# Recognition of a bacterial UPF0102 protein by a nanobody

The target was the bacterial UPF0102 protein SAMN04515665_12145, or possibly one domain of it. Its binding site spanned a helix face, a neighbouring strand and nearby loops.

Target sequence: MPPTTELGARGERIAVAYLTDAGLRVLDRNWRCREGELDLVARDGDALVFCEVKTRRGTGYGHPVEAVTPAKRRRIRVLAQRWLAAHDDHAPVVRFDVVGVLVRPERPAVVTHLRGAFS

Starting nanobody (VHH): QVQLQESGGGLVQPGGSLRLSCAASGFTFSETFMYWVRQAPEKGLEWVSTIWFDGRHKYYKDSVKGRFTVSRDNAKNTLYLQMNSLKPEDAAQYYCAKPQPGPRGSGLEGLSRGQGTQVTVSS

Co-folded model of the target and the binder:
């Protein structure tokens, strides 16, 4: 999903900072093609990671990371194929992650990183 | 429970061929990226090949391109590796592998593997 809102853009910036601190190298953001958009593409060692970012506002301390639907999984896989074709990259291991970001007033955001959320 | 059972290894002469098979169960094989990895004595785990769930997108380590062909049969839940023009440096324990979810490391160490099948190349 493109970050067409202020909240989405903030959540994505938080996710990028989190992933970078965790040692991933972000390669692309909001990459678009005819079939849709990938939120983040990153390298994590031998893995090429396609990461979906889910951002919400809240006042709690739980994370609202919903399961990615089968239809969305299929779309993300097609988009990953397009990204790999467009970048002519070698992809020894492909991984699909989800990062949930809960933006809280006057408190740090809560980040939940689901490594290999689907395959 | 996830199960991966490799077979088809053996002893061949340089220039020979082998076809490895991996029987898979306990997960949705037809929606899963699959991998071949190998390990020779005193070496770390080495990536050999990746095949996408659709069986059409295939990637190889440079040293095996043109000699090895990965394929899959989603109706039989089976992954294959055709190895032609085998060289002594191809000798290794070969593993069929799949991604596993969780906080484990990334890359090759984050893959779930079977018990492997031994490929030996000698004259």
């Amino acid at each position: 999903m493109p970050p067409t809102t202020e909240l989405g853009a903030r959540g994505e910036r938080i996710a990028v900072a989190y992933l970078t601190d965790a040692g991933l190298r972000v390669l692309d953001r909001n990459w678009r093609c005819r079939e849709g958009e990938l939120d983040l593409v990153a390298r994590d060692g031998d893995a090429l990671v396609f990461c979906e970012v889910k951002t919400r506002r809240g006042t709690g301390y739980g994370h609202p990371v919903e399961a990615v639907t089968p239809a969305k999984r299929r779309r993300i896989r097609v988009l990953a194929q397009r990204w790999l074709a467009a970048h002519d990259d070698h992809a020894p291991v492909v991984r699909f992650d989800v990062v949930g970001v809960l933006v809280r007033p006057e408190r740090p955001a809560v980040v939940t990183h689901l490594r290999g959320a689907f395959s | 429970q996830v199960q991966l059972q490799e077979s088809g290894g053996g002893l061949v002469q340089p220039g020979g061929s082998l076809r490895l098979s991996c029987a898979a169960s306990g997960f949705t094989f037809s929606e899963t990226f699959m991998y071949w990895v190998r390990q020779a004595p005193e070496k770390g785990l080495e990536w050999v090949s990746t095949i996408w769930f659709d069986g059409r997108h295939k990637y190889y380590k440079d040293s095996v391109k043109g000699r090895f062909t990965v394929s899959r049969d989603n109706a039989k839940n089976t992954l294959y590796l055709q190895m032609n023009s085998l060289k002594p440096e191809d000798a290794a324990q070969y593993y069929c592998a799949k991604p596993q979810p969780g906080p484990r490391g990334s890359g090759l160490e984050g893959l779930s593997r079977g018990q492997g099948t031994q490929v030996t190349v000698s004259s």

Every structure and binding outcome here came from computation rather than experiment. Residues are numbered sequentially along each chain, not by an antibody scheme. Each design was made from, and compared with, the best so far, called the template.

In the starting model, the binder's CDR1 lay against the target strand around Val94, CDR2 met the helix around Gln81, and CDR3 reached the loop containing Arg115.

## The strand and its borders

Tyr35Phe/Phe53Trp was expected to weaken binding. Binder Tyr35 had rested against target Pro92 and Val93 and hydrogen-bonded to the Val94 backbone, while binder Phe53 lay on target Arg77. The variant could not be placed reliably, so either the missing hydroxyl or the larger ring at 53 may have been responsible.

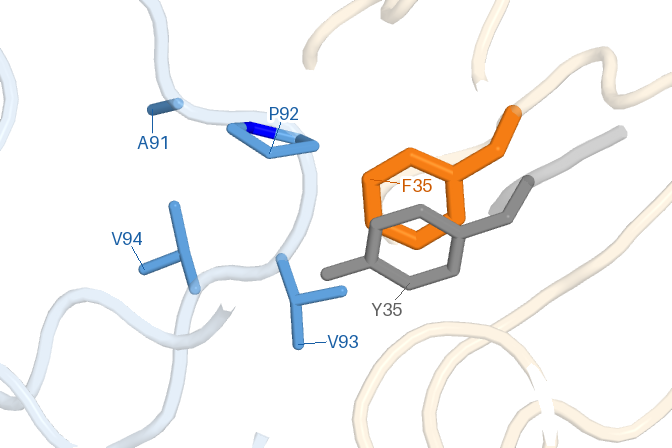
Tyr35Phe beside target Ala91, Pro92, Val93 and Val94, with the old side chain gray, the new one orange and the target blue. The close-ups each come from a single predicted structure, whose polar contacts are dashed; the text counts only contacts that most of the models share.

Against the target, the Phe33Ile variant was predicted to perform better than the template. In CDR1, phenylalanine had touched target Val94 and Phe96, whereas isoleucine touched only Val94. However, binder Trp52 gained contact with target Val94, and binder Asp54 hydrogen-bonded to target Gln81. The smaller hydrophobic residue may have let CDR2 settle closer, and it was carried forward.

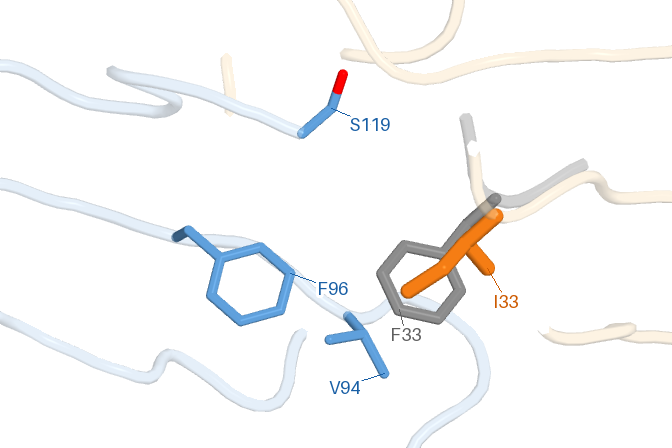
Phe33Ile with target Val94, Phe96 and Ser119.

Modelled binding with Tyr35Asn worsened sharply. Tyrosine's hydrogen bond to the target Val94 backbone disappeared, and asparagine only grazed Val93. Binder Asp54 also lost its bond to target Gln81, and new contacts with target Ala91 and Asp46 did not compensate. Asparagine can form hydrogen bonds, but was probably too short to reach the strand.

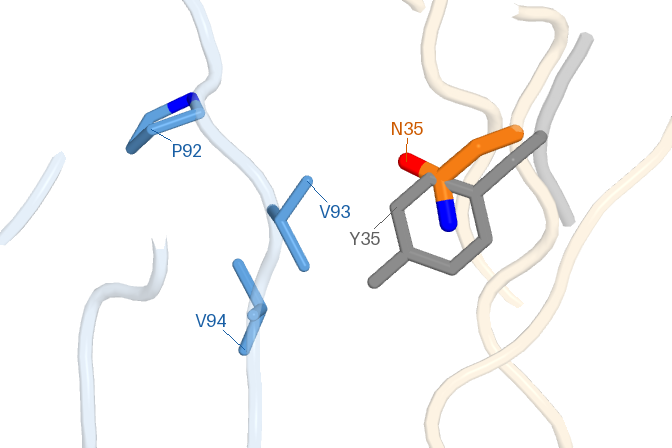
Tyr35Asn with target Pro92, Val93 and Val94.

Tyr59Glu was expected to reduce binding. This CDR2 tyrosine had lain against target His90, in the loop preceding the strand, whereas glutamate merely brushed His90 and Ala91. The bond from binder Asp54 was again lost. A flexible, charged side chain was presumably a poor replacement for a broad aromatic face.

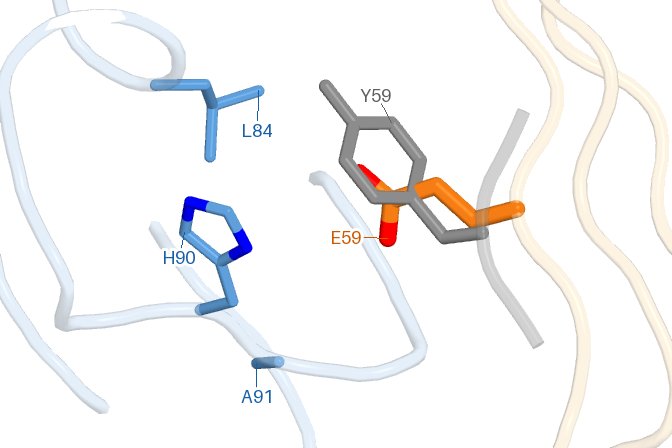
Tyr59Glu with target Leu84, His90 and Ala91.

The Gly107Tyr/Leu111Asp variant was predicted to perform far worse than the template. In CDR3, Gly107 had skimmed target Asp44, Asp46, Ala47 and Val93, while Leu111 covered that valine. No dependable structure emerged. Tyrosine may have crowded the surface, or aspartate may have put charge against a nonpolar patch.

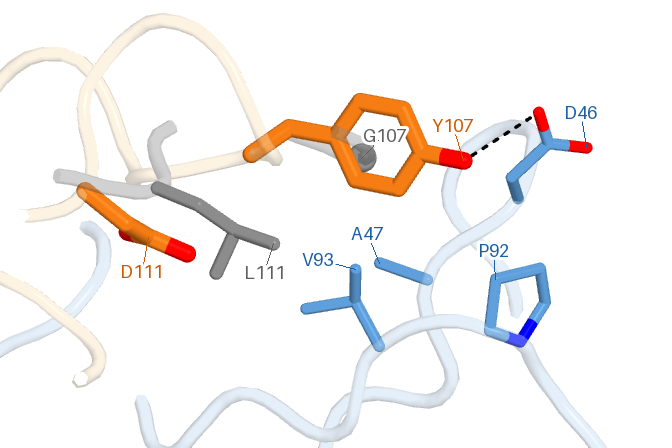
Gly107Tyr/Leu111Asp with target Asp46, Ala47, Pro92 and Val93.

## Between helix and strand

Computed binding with Trp52Leu/Pro99Asn improved. In CDR2, tryptophan had touched target Ala80, Gln81, Leu84 and Val94, of which leucine kept Gln81 and Leu84. In CDR3, proline's contact with target Ser119 gave way to a hydrogen bond from asparagine to the target Val94 backbone.

Binder Glu31 also formed a salt bridge with target Arg77, and binder Phe53 reached target Phe96, although binder Asp54 lost its hydrogen bond. Reduced bulk and a new polar partner for the strand could each have helped. Both mutations joined the template.

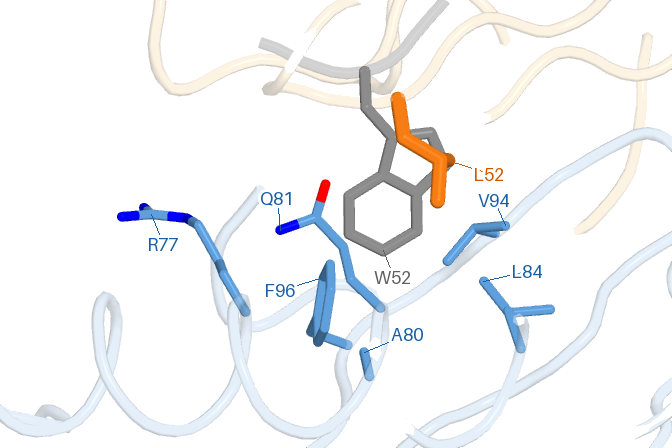
Trp52Leu with target Arg77, Ala80, Gln81, Leu84, Val94 and Phe96.

Leu52His/Leu108Asn was expected to weaken binding greatly. Binder Leu52 had sat against target Gln81 and Leu84, while Leu108 in CDR3 lightly touched target Asp46, Pro92 and Val93. Both replacements brought polar groups near hydrophobic surface, a plausible penalty, but the model was too uncertain to show their contacts.

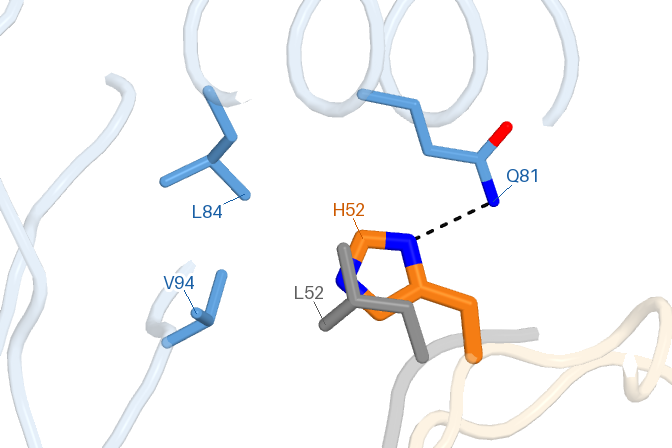
Leu52His with target Gln81, Leu84 and Val94.

## The CDR3 rim

Against the target, the Ser106His variant was predicted to perform on par with the template. Serine had scarcely touched target Asp44 and Arg95, and histidine leaned on target Arg115 instead. The new contact brought no evident benefit, so serine stayed.

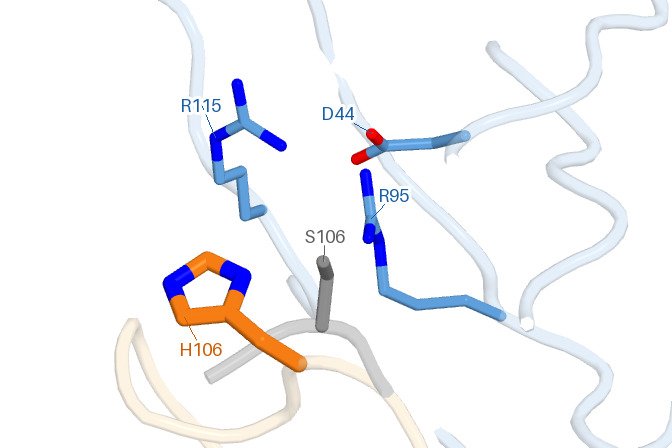
Ser106His with target Asp44, Arg95 and Arg115.

Predicted binding with Ser106Trp worsened. The indole made fuller contact than serine, meeting target Arg95 and Arg115, but binder Glu31 lost its packing against target Arg77. The large ring may have shifted the binder at the expense of another part of the interface.

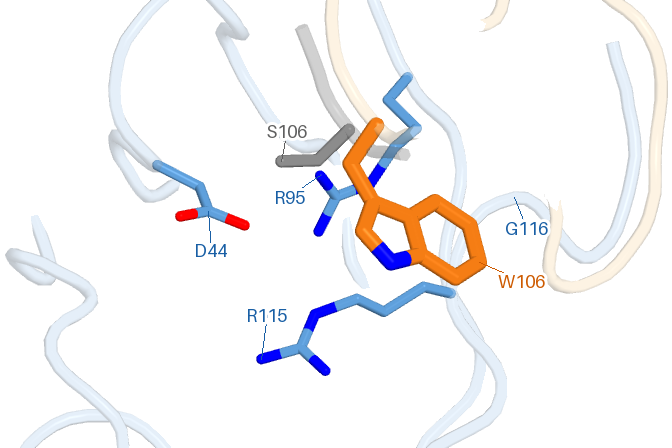
Ser106Trp with target Asp44, Arg95, Arg115 and Gly116.

Leu108Trp/Leu111Gln was expected to weaken binding severely. Both leucines had faced target Val93, with Leu111 the closer, and the variant gave no trustworthy arrangement. As with aspartate earlier, a polar residue at binder position 111 accompanied a large loss. This suggested a need for hydrophobic contact there, although neither mutation was tested alone.

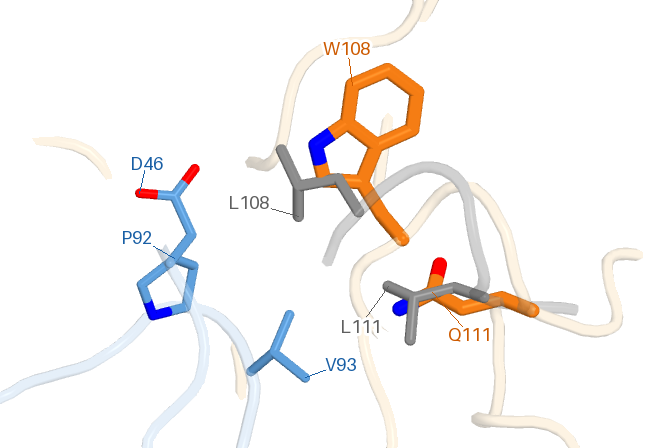
Leu108Trp/Leu111Gln with target Asp46, Pro92 and Val93.

## The helix face and the C-terminal loop

The Leu52Phe/Tyr59Phe variant performed worse than the template in the prediction. Binder Phe52 kept leucine's contacts and added target Val94, while binder residue 59 moved from target His90 to Leu84. Framework Trp47 gained a hydrogen bond to the target Pro92 backbone, but binder Glu31 and Phe53 lost their packing against target Arg77 and Phe96, respectively. Renewed bulk at 52 may have displaced them, though the missing hydroxyl at 59 could also have mattered.

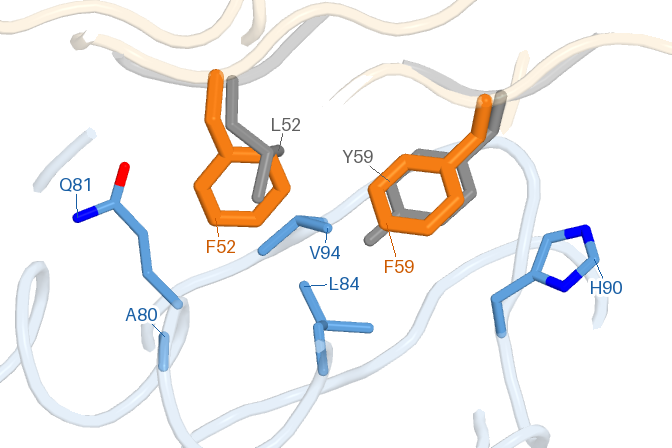
Leu52Phe/Tyr59Phe with target Ala80, Gln81, Leu84, His90 and Val94.

Modelled binding with Gly102Tyr improved. This CDR3 glycine had formed a backbone-to-backbone hydrogen bond with target Gly116. Tyrosine kept it, added another with target Arg115 and rested against Ala117, while binder Pro103 met the same arginine. A residue less flexible than glycine, with a ring to cover the alanine, probably steadied the pairing of the loops. The mutation was retained.

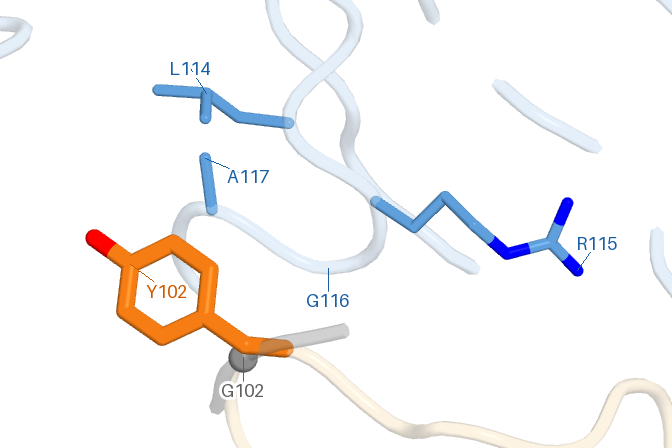
Gly102Tyr with target Leu114, Arg115, Gly116 and Ala117.

Ile33Val/His57Leu was expected to improve binding. In this template, binder Ile33 touched target Val94 and Phe96, and valine kept only Val94. In CDR2, Leu57 preserved histidine's contact with target Gln81 and extended to Ala85, one helical turn along. Leucine plausibly suited that nonpolar surface, but the two contributions were not separated. Both mutations were carried forward.

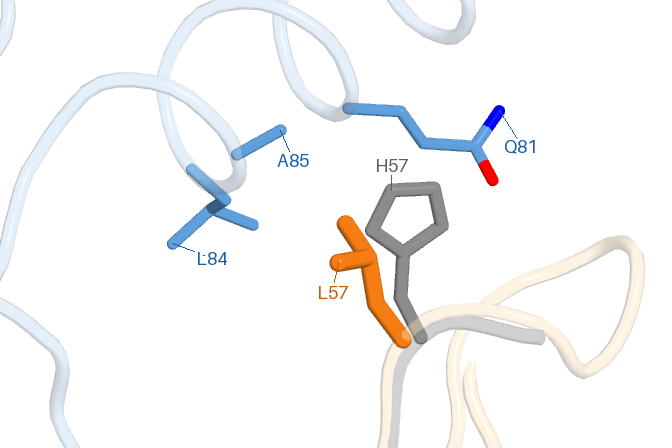
His57Leu with target Gln81, Leu84 and Ala85.

Against the target, the Phe53Tyr variant was computed to roughly match the template. Tyrosine retained phenylalanine's contacts with target Arg77 and Gln81 but lost Phe96, and binder Leu52 drew away from target Gln81. The contacts did not explain why these losses were tolerated. Phenylalanine stayed.

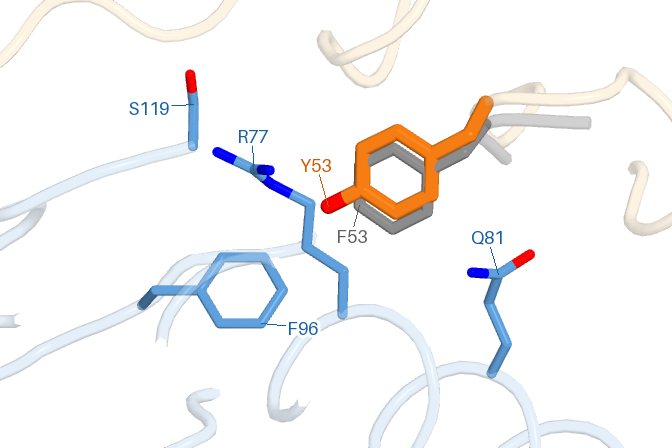
Phe53Tyr with target Arg77, Gln81, Phe96 and Ser119.

## The entry to the strand

Predicted binding with Tyr35Arg/Tyr59Phe worsened greatly. Binder Arg35 hydrogen-bonded to the backbones of target Pro92 and Val94, but lacked tyrosine's packing against Pro92 and Val93. Binder Phe59 kept target His90 and added Leu84. Hydrogen bonds may not have repaid the cost of losing a ring and burying a charge, although a penalty from Phe59 could not be excluded.

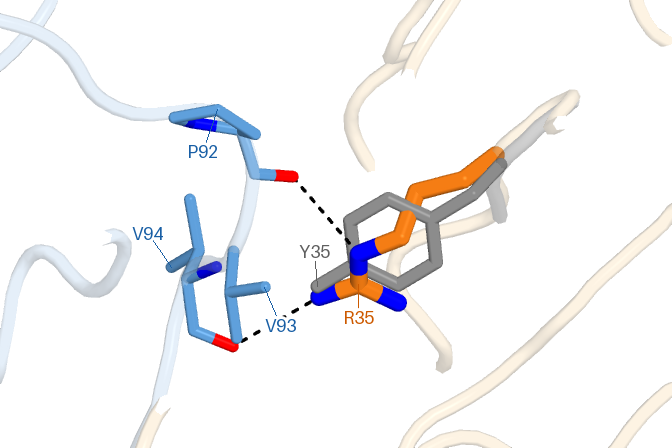
Tyr35Arg with target Pro92, Val93 and Val94.

## The interface as a whole

The best design combined Phe33Val/Trp52Leu/His57Leu/Pro99Asn/Gly102Tyr. It was predicted to bind far better than the starting nanobody, with a confidently modelled interface.

Final sequence: QVQLQESGGGLVQPGGSLRLSCAASGFTFSETVMYWVRQAPEKGLEWVSTILFDGRLKYYKDSVKGRFTVSRDNAKNTLYLQMNSLKPEDAAQYYCAKNQPYPRGSGLEGLSRGQGTQVTVSS

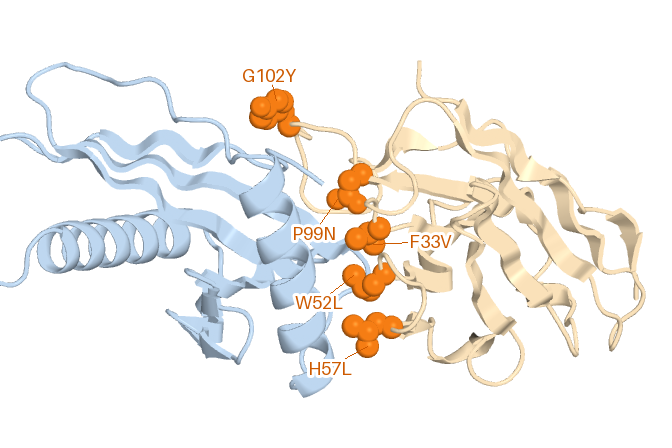
The final complex, with the target pale blue, the binder pale orange and side chains that differ from the start as orange spheres.

Along the target strand, the predictions favored backbone hydrogen bonds surrounded by nonpolar contact. Binder Tyr35 supplied both, Asn99 added a bond to target Val94, and the binder's compact Val33 and aliphatic Leu111 covered the strand's valines. Binder Trp47, Thr50 and Tyr59 held the preceding target loop.

At the helix, the favored binder had leucines at 52 and 57, an aromatic ring at 53, and Glu31 paired with target Arg77. At the C-terminal loop, binder Tyr102 joined backbone pairing to side-chain packing. The predictions disfavored replacing binder Tyr35, or introducing glutamate at 59 or tryptophan at 106. On the weaker evidence of paired mutations, they also disfavored rings at 52 and polar residues at 111.